# Designing a minibinder against an IS200-like transposase domain

The target is a transposase IS200-like domain-containing protein from Eubacteriales.

Target sequence: MDPPQRKQNRLLGYNYNRPGYYFITVCIKKHVEMLGRVVRECRGAHCAPANVQLSDIGHVVENAILQIPKHHGDVRVDKYVIMPNHIHLILVLGWENGRTMCAPTRRSSIPGILHGMKEAVTKTIGFPIWQKSYHDHIIRGEADYRRIWEYIETNPAKWREDCYYEEGK

Starting binder sequence: MLTKDERAELFESTFGEVLATVTDKEKLRDVKEVFVEPARYIEKNRGGDPRAFALLLRAFYEALAEIERRLAQ

Computed backbone of the complex, before any changes:
Amino acid sequence: MDPPQRKQNRLLGYNYNRPGYYFITVCIKKHVEMLGRVVRECRGAHCAPANVQLSDIGHVVENAILQIPKHHGDVRVDKYVIMPNHIHLILVLGWENGRTMCAPTRRSSIPGILHGMKEAVTKTIGFPIWQKSYHDHIIRGEADYRRIWEYIETNPAKWREDCYYEEGK
Amino acid sequence: MLTKDERAELFESTFGEVLATVTDKEKLRDVKEVFVEPARYIEKNRGGDPRAFALLLRAFYEALAEIERRLAQ
Repeated sequence: MDPPQRKQNRLLGYNYNRPGYYFITVCIKKHVEMLGRVVRECRGAHCAPANVQLSDIGHVVENAILQIPKHHGDVRVDKYVIMPNHIHLILVLGWENGRTMCAPTRRSSIPGILHGMKEAVTKTIGFPIWQKSYHDHIIRGEADYRRIWEYIETNPAKWREDCYYEEGK
Repeated sequence: MLTKDERAELFESTFGEVLATVTDKEKLRDVKEVFVEPARYIEKNRGGDPRAFALLLRAFYEALAEIERRLAQ
């Protein structure tokens, strides 16, 4: 018979020295809701899951997010959401199959990835929209990743409770 | 890949959506402030096409005039 399972939350030796998982938040200046709006369609008592109906600028931002791996071969985007006044990303740096060929002399960095994304949007739409800063959080293990993934997944449904939500905007 | 006409239309459509949800004068001032930088940026990035430059600036000033009208109410 299988023994009882007792696992500690952080027990199984995940290695923080491996390629990094990052939770990133980037905000629009003054939290102006220019990327879209949260919508939820209901028929009687049955409601579809909330989602963000992207504006035209919101679509430009989505395209820029999807281009990140194409500009940075050592980076992938595991999950993202575009909210009316900010975005969330899970970025994974250094995930490729290791250095099997001549690697470039530099590796991708969070500041460089985000600068490139922000610049691509600015060049496309003709003017800047982003706050200069961003928030990053190093994802520490599988439980932390799952919690953050779920937060991103449910963000549209919880928009009115979000810390970036401002009444009257 | 956006044309200069498409940039003006993109600005106009997005601004319209933003204004549809803004009711507070303090937030209107925030929206106004965010659009001041675009005028400066457009001015600095003058191309060889004066009409495309004029179109985006015109859209900006029309948006600004609408914000000022609401603030004066």

All structures here are models, and every verdict on binding comes from computation rather than measurement.

## 1. E33D

With E33D, predicted affinity is essentially unchanged, so the starting design remains the parent, the best design so far. Glu33, on the binder's second helix, forms a salt bridge with target Lys30. The shorter Asp keeps the charge but hardly reaches the lysine, suggesting that this bridge contributes little.

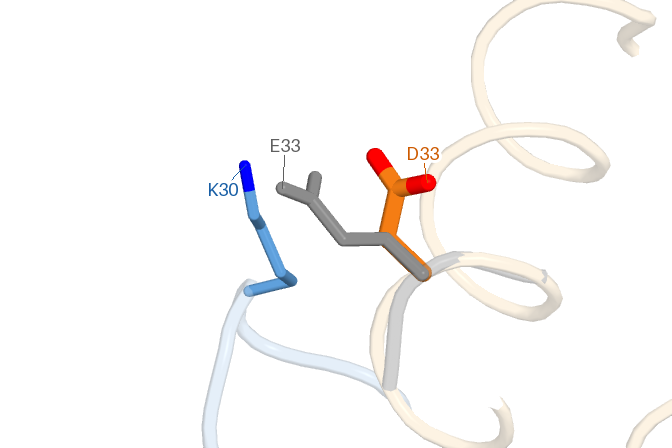
E33D beside target Lys30, with the old side chain gray, the new one orange and target residues blue. Throughout, dashed lines are the polar contacts of just the one model drawn; the description keeps to bonds found in a majority of the models.

## 2. T21Q

The T21Q mutant is predicted to bind more tightly and becomes the parent. Thr21, in the binder's first helix, only grazes target Lys169, and Gln makes no lasting target contact. The contacts do not explain the gain, though glutamine generally suits a helix better than threonine.

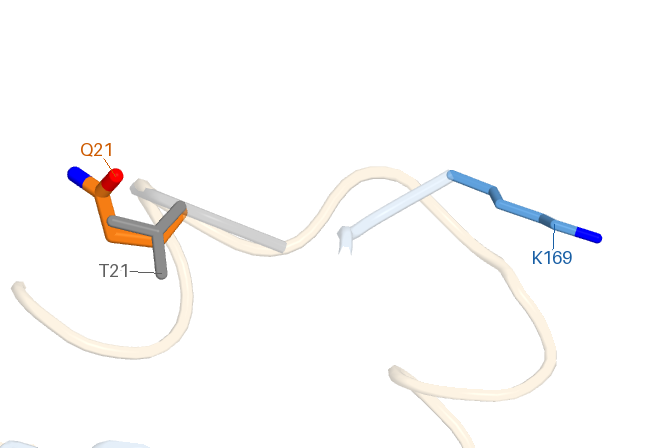
T21Q with target Lys169.

## 3. M1Q, V36T and P38A

Together, M1Q, V36T and P38A raise predicted affinity, and all are carried forward. Binder positions 1 and 36 make no persistent target contact before or after. In the second helix, Ala38 rests against target Phe127 as Pro did.

Binder Phe11 gains packing on target Asp56, Ile57 and Ile125, while binder Arg7 loses Ile125 and Leu10 loses both isoleucines. Removing proline may relax the helix, but no substitution can be credited individually.

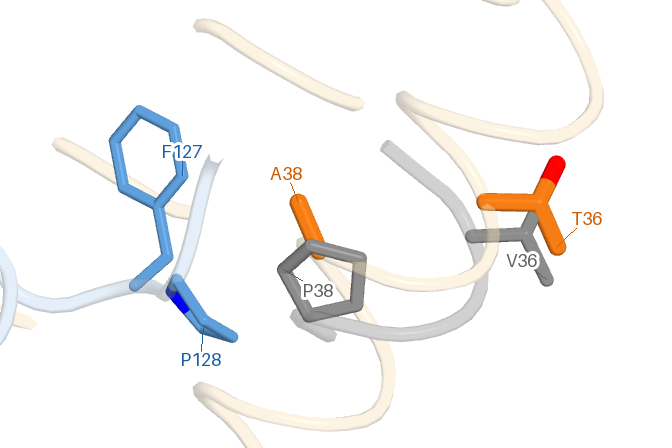
P38A and V36T with target Phe127 and Pro128.

## 4. D24S

D24S leaves predicted affinity about level and is not kept. Asp24, in the loop after the binder's first helix, lies against target Gly168. The smaller, neutral Ser nearly loses that contact at no evident cost.

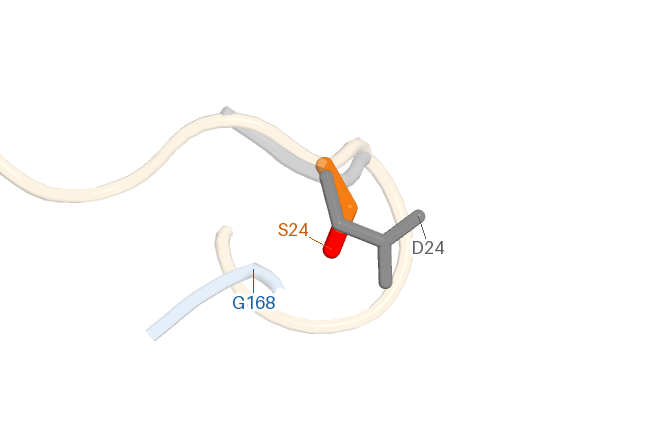
D24S with target Gly168.

## 5. F60A

The F60A mutant is predicted to bind about as well as the parent, which stays. Phe60, on the binder's third helix, packs against target Phe127, whereas Ala falls short. Binder Arg7 and Leu10 regain their isoleucine contacts as Phe11 withdraws. The ring at position 60 appears dispensable, perhaps because other binder residues also cover Phe127.

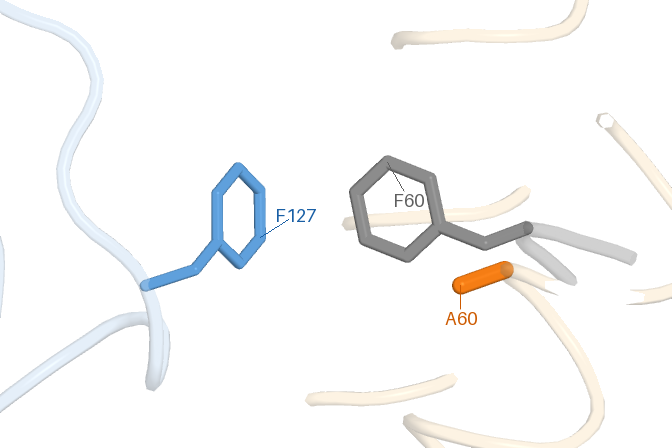
F60A with target Phe127.

## 6. D24N

Predicted affinity holds steady with D24N, and the parent is retained. Asn is similar in size to Asp but uncharged, and it only brushes target Gly168. As with Ser, the binder loop seems not to need a negative charge here.

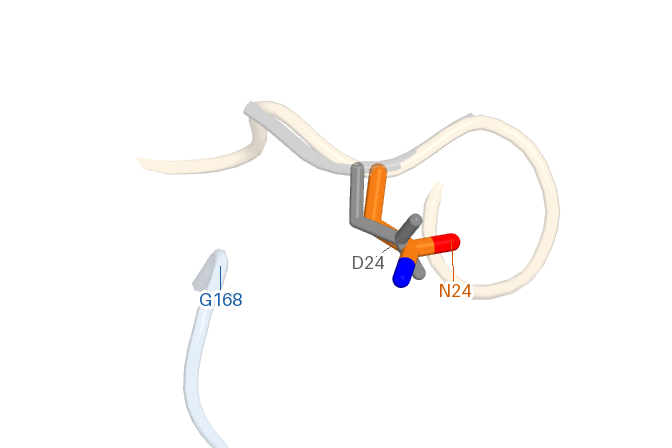
D24N with target Gly168.

## 7. V18T

With V18T, predicted affinity falls, so Val stays. Val18, on the binder's first helix, packs against target Met34. Thr swaps a methyl for a hydroxyl, loses that packing and makes only marginal contact with target Glu33. Binder Arg7 gains a hydrogen bond to the backbone of target Lys123, but Phe11 loses its hold on target Asp56, Ile57 and Ile125. A polar group probably suits the methionine's surroundings poorly.

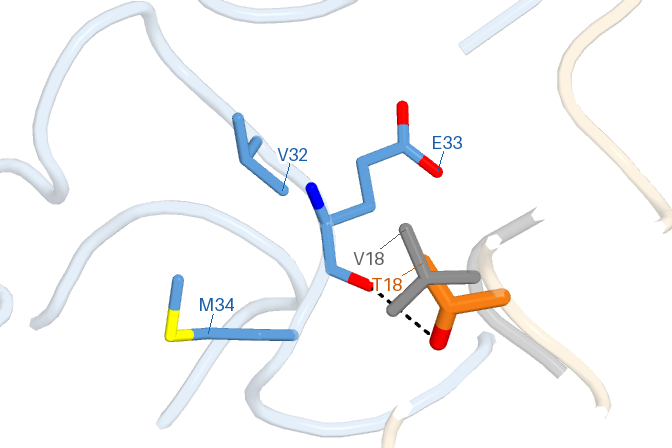
V18T with target Val32, Glu33 and Met34.

## 8. F60M

F60M makes no appreciable difference to predicted affinity and is set aside. The flexible, hydrophobic Met packs on target Phe127 as the ring did, further evidence that binder position 60 need not be aromatic.

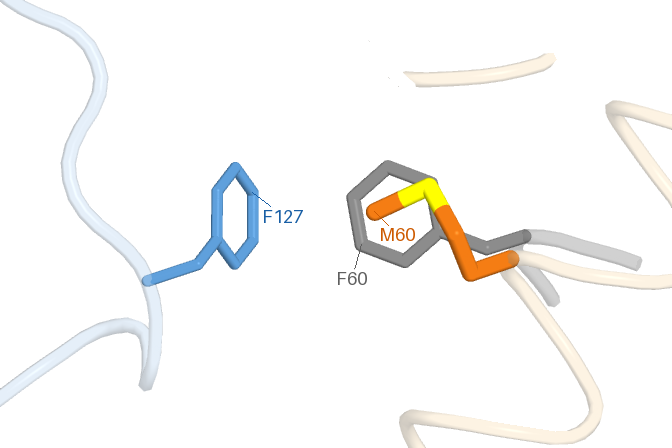
F60M with target Phe127.

## 9. V18T and D24S

The mutant combining V18T and D24S is predicted to bind more weakly and is dropped. Binder Thr18 now hydrogen-bonds to the backbone of target Glu33 but again loses Met34, while Ser24 scarcely meets target Gly168. The single mutants point to V18T as the cause. The new hydrogen bond apparently cannot repay the lost packing, which again includes that of binder Phe11.

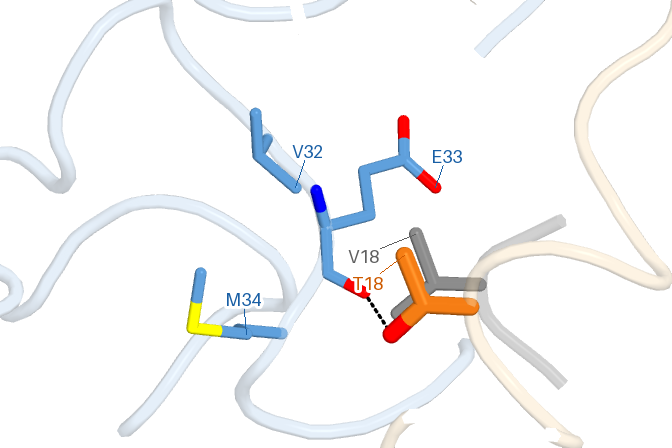
V18T with target Val32, Glu33 and Met34.

## 10. T14V and T23D

Predicted affinity falls with T14V and T23D, and neither is kept. In the binder's first helix, Thr14 contacts target Ser55 and Ile57, while Val retains only Ile57. In the following loop, Thr23 hydrogen-bonds to the backbone of target Gly168, including through its own backbone, whereas Asp barely makes contact. Losing this anchor is a plausible cause, but the substitutions are not tested separately.

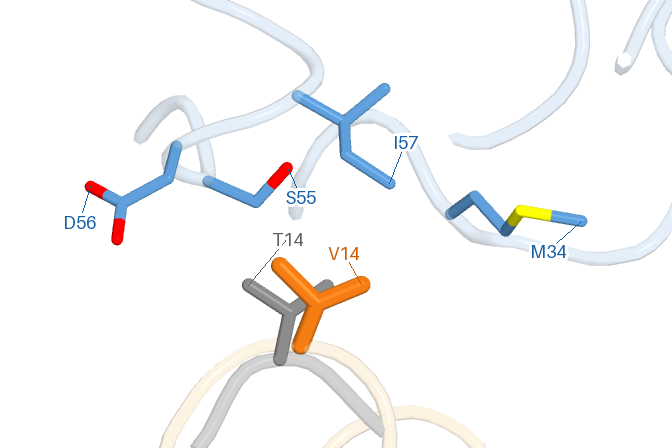
T14V with target Met34, Ser55, Asp56 and Ile57.

## 11. L2W and L10R

L2W with L10R gives much the same predicted affinity, leaving the parent in place. Near the binder's N-terminus, Trp2 reaches target Asp56 and Val60, where Leu had no stable contact. On the first helix, Arg10 keeps leucine's packing against Asp56 and adds a salt bridge, while binder Phe11 loses its Asp56 contact. Added contacts need not bring a net gain.

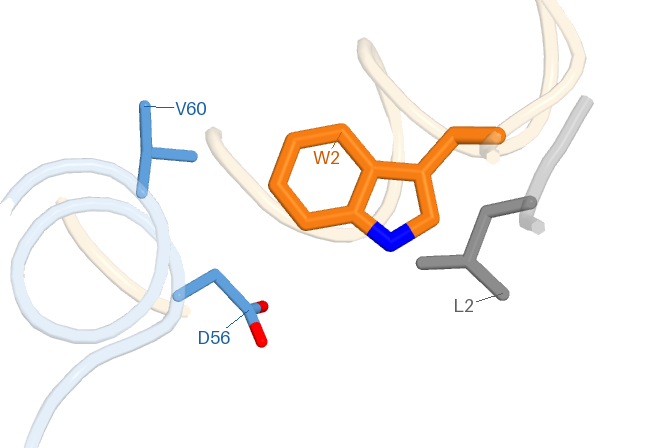
L2W with target Asp56 and Val60.

## 12. L10R and F11M

Pairing L10R with F11M yields a mutant predicted to bind more tightly, and it becomes the parent. Binder Arg10 again pairs with target Asp56. Next to it, Met11 contacts only target Ile57, where Phe also reached Asp56 and Ile125. Binder Arg7 now packs on target Val60 and Ile125. Binder Phe35 picks up target Met34 as Val18 loses it, and Thr14 leaves target Ser55.

The flexible methionine may let its neighbors settle better. Since L10R gave no gain alongside L2W and F11M is never tested alone, the credit goes to the pair.

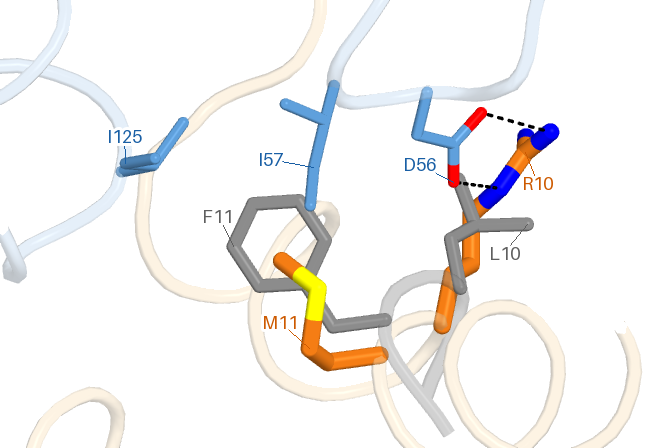
F11M and L10R with target Asp56, Ile57 and Ile125.

## 13. L56F and F60M

With L56F and F60M, predicted affinity falls sharply, and the mutant is discarded. Leu56, on the binder's third helix, fits against target Gly126 and Phe127. Phe loses both and only skims target Ile125, while binder Met60 still meets Phe127. Binder Arg7 also loses its packing, and Thr23 loses a hydrogen bond. F60M was harmless in an earlier parent, so the likelier cause is a ring too bulky for position 56.

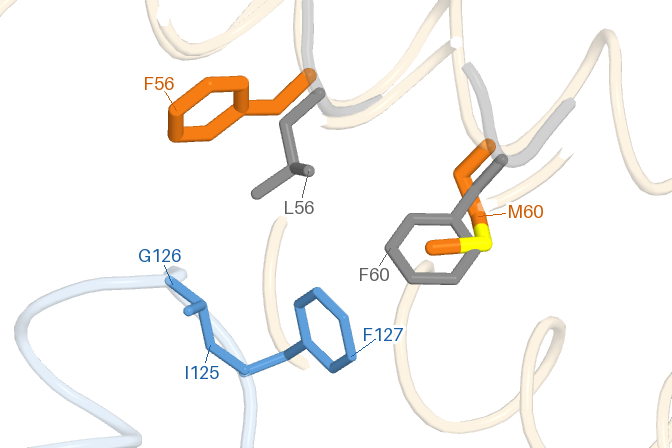
L56F and F60M with target Ile125, Gly126 and Phe127.

## 14. R10M, D30N and A38P

The mutant carrying R10M, D30N and A38P is predicted to bind far more weakly, so the parent stands. Binder Met10 packs on target Asp56, Val60 and Ile125 but cannot form the salt bridge. In the second helix, Asn30 and Pro38 keep their predecessors' contacts with target Lys30 and Phe127, respectively. Binder Met11 shifts from target Ile57 to Phe127, and Lys27 loses its hydrogen bond to the backbone of target Lys30. The missing bridge, the lost charge beside Lys30 and proline in a helix could each contribute.

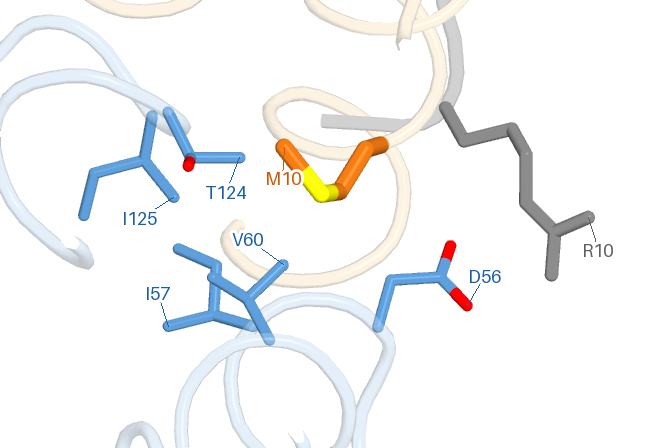
R10M with target Asp56, Ile57, Val60, Thr124 and Ile125.

## 15. D30E

D30E has little effect on predicted affinity and is not adopted. Binder Glu30 still packs on target Lys30, but the longer side chain brings its negative charge near target Glu166. Binder Asp24 gains contact with target Gly168 as Thr23 loses a hydrogen bond there. The extra reach offers no apparent advantage.

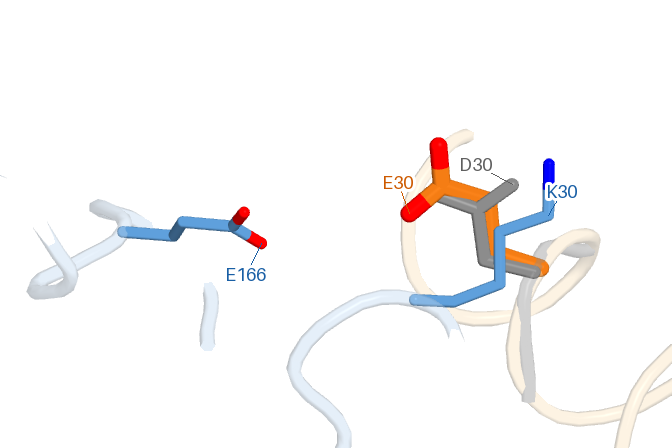
D30E with target Lys30 and Glu166.

## 16. R7F, D24N and L56T

Predicted affinity stays level with R7F, D24N and L56T, and the parent is unchanged. On the binder's first helix, Phe7 keeps arginine's contacts with target Val60 and Ile125 and adds Asp56 and Ile57. Binder Asn24 settles against target Gly168, while the smaller Thr56 keeps target Phe127 but loses Gly126. Either gains and losses cancel, or each substitution is tolerated.

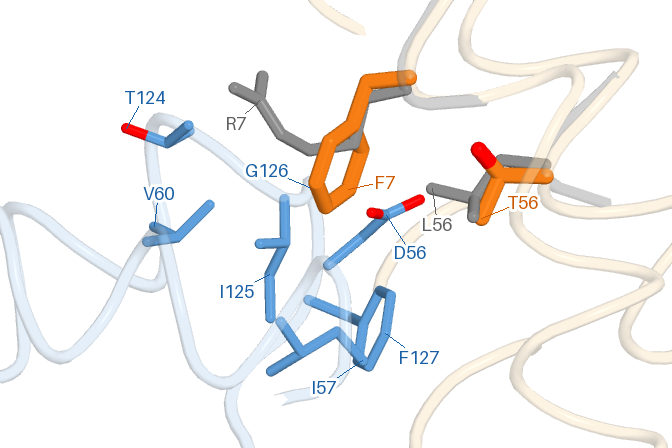
R7F and L56T with target Asp56, Ile57, Val60 and Thr124 through Phe127.

## 17. D24N and Y41A

D24N with Y41A is predicted to bind much like the parent and is not carried forward. Tyr41, on the binder's second helix, spans target Thr122, Gly126, Phe127 and Pro128, while Ala reaches only Pro128. Binder Asn24 gains packing and a backbone hydrogen bond with target Gly168, and Met11 picks up Phe127. These may compensate, or the tyrosine may matter less than its footprint suggests.

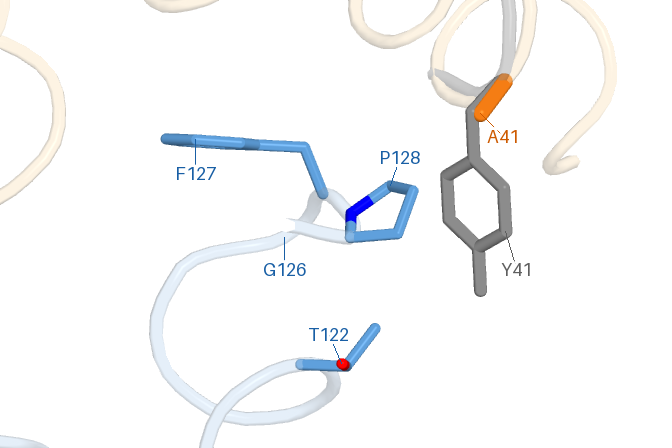
Y41A with target Thr122, Gly126, Phe127 and Pro128.

## 18. V22A and K27Y

V22A and K27Y together leave predicted affinity about the same, and neither is kept. Binder loop position 22 trades a glancing contact with target Gly168 for one with Lys169. On the second helix, Lys27 hydrogen-bonds to the backbone of target Lys30 and His31 and forms a salt bridge with Glu166. Tyr instead packs on target Val32 and Lys169 and hydrogen-bonds to the Glu33 backbone. These different interactions seem roughly interchangeable here.

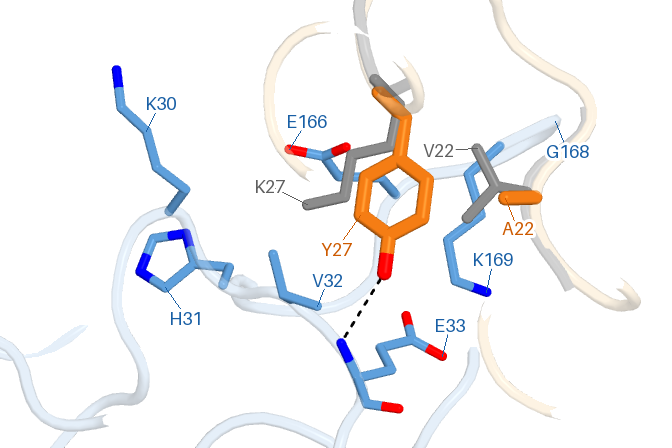
K27Y and V22A with target Lys30 through Glu33, Glu166, Gly168 and Lys169.

## What the target wants from a binder

The best design is mutant 12, carrying M1Q, L10R, F11M, T21Q, V36T and P38A. It is predicted to bind far more tightly than the starting design, and its interface is modelled with confidence.

Final binder sequence: QLTKDERAERMESTFGEVLAQVTDKEKLRDVKEVFTEAARYIEKNRGGDPRAFALLLRAFYEALAEIERRLAQ

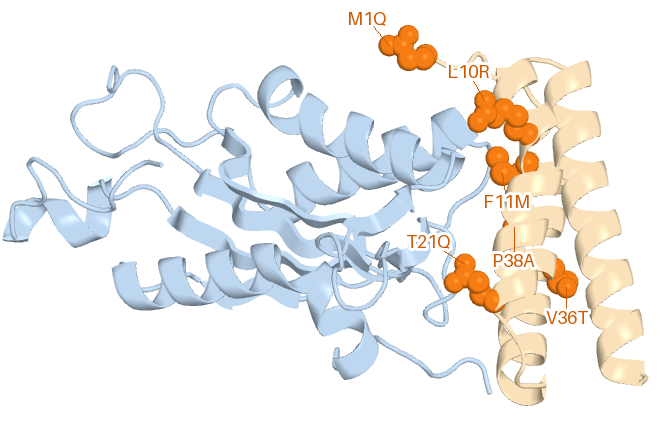
The final complex, with the target pale blue, the binder pale orange and side chains that differ from the start as orange spheres.

On the binder's first helix, the predictions favor Arg10 paired with Met11, placing a positive charge against target Asp56 and a flexible hydrophobic chain against Ile57. Position 7 supplies nonpolar packing on target Val60 and Ile125, from Arg or, in one combination, Phe.

Target Phe127 is surrounded by binder Phe15, Ala38, Tyr41, Ile42, Leu56 and Phe60. Here the predictions favor largely nonpolar side chains, with modest size at 56 and, tentatively, Ala over Pro at 38. Position 60 is permissive, and 41 may be too.

Along target Lys29 to Met34, binder Val31, Val34 and Phe35 provide hydrophobic packing, and an acid at either length suits positions 30 and 33. Binder Thr23 anchors to target Gly168, while position 24 accepts Asp, Ser or Asn. Gln is favored over Thr at 21, without a direct contact.

The predictions argue against Thr at binder position 18 and probably against Phe at 56. They also disfavor T14V with T23D, and R10M with D30N and A38P, although the individual costs remain unresolved.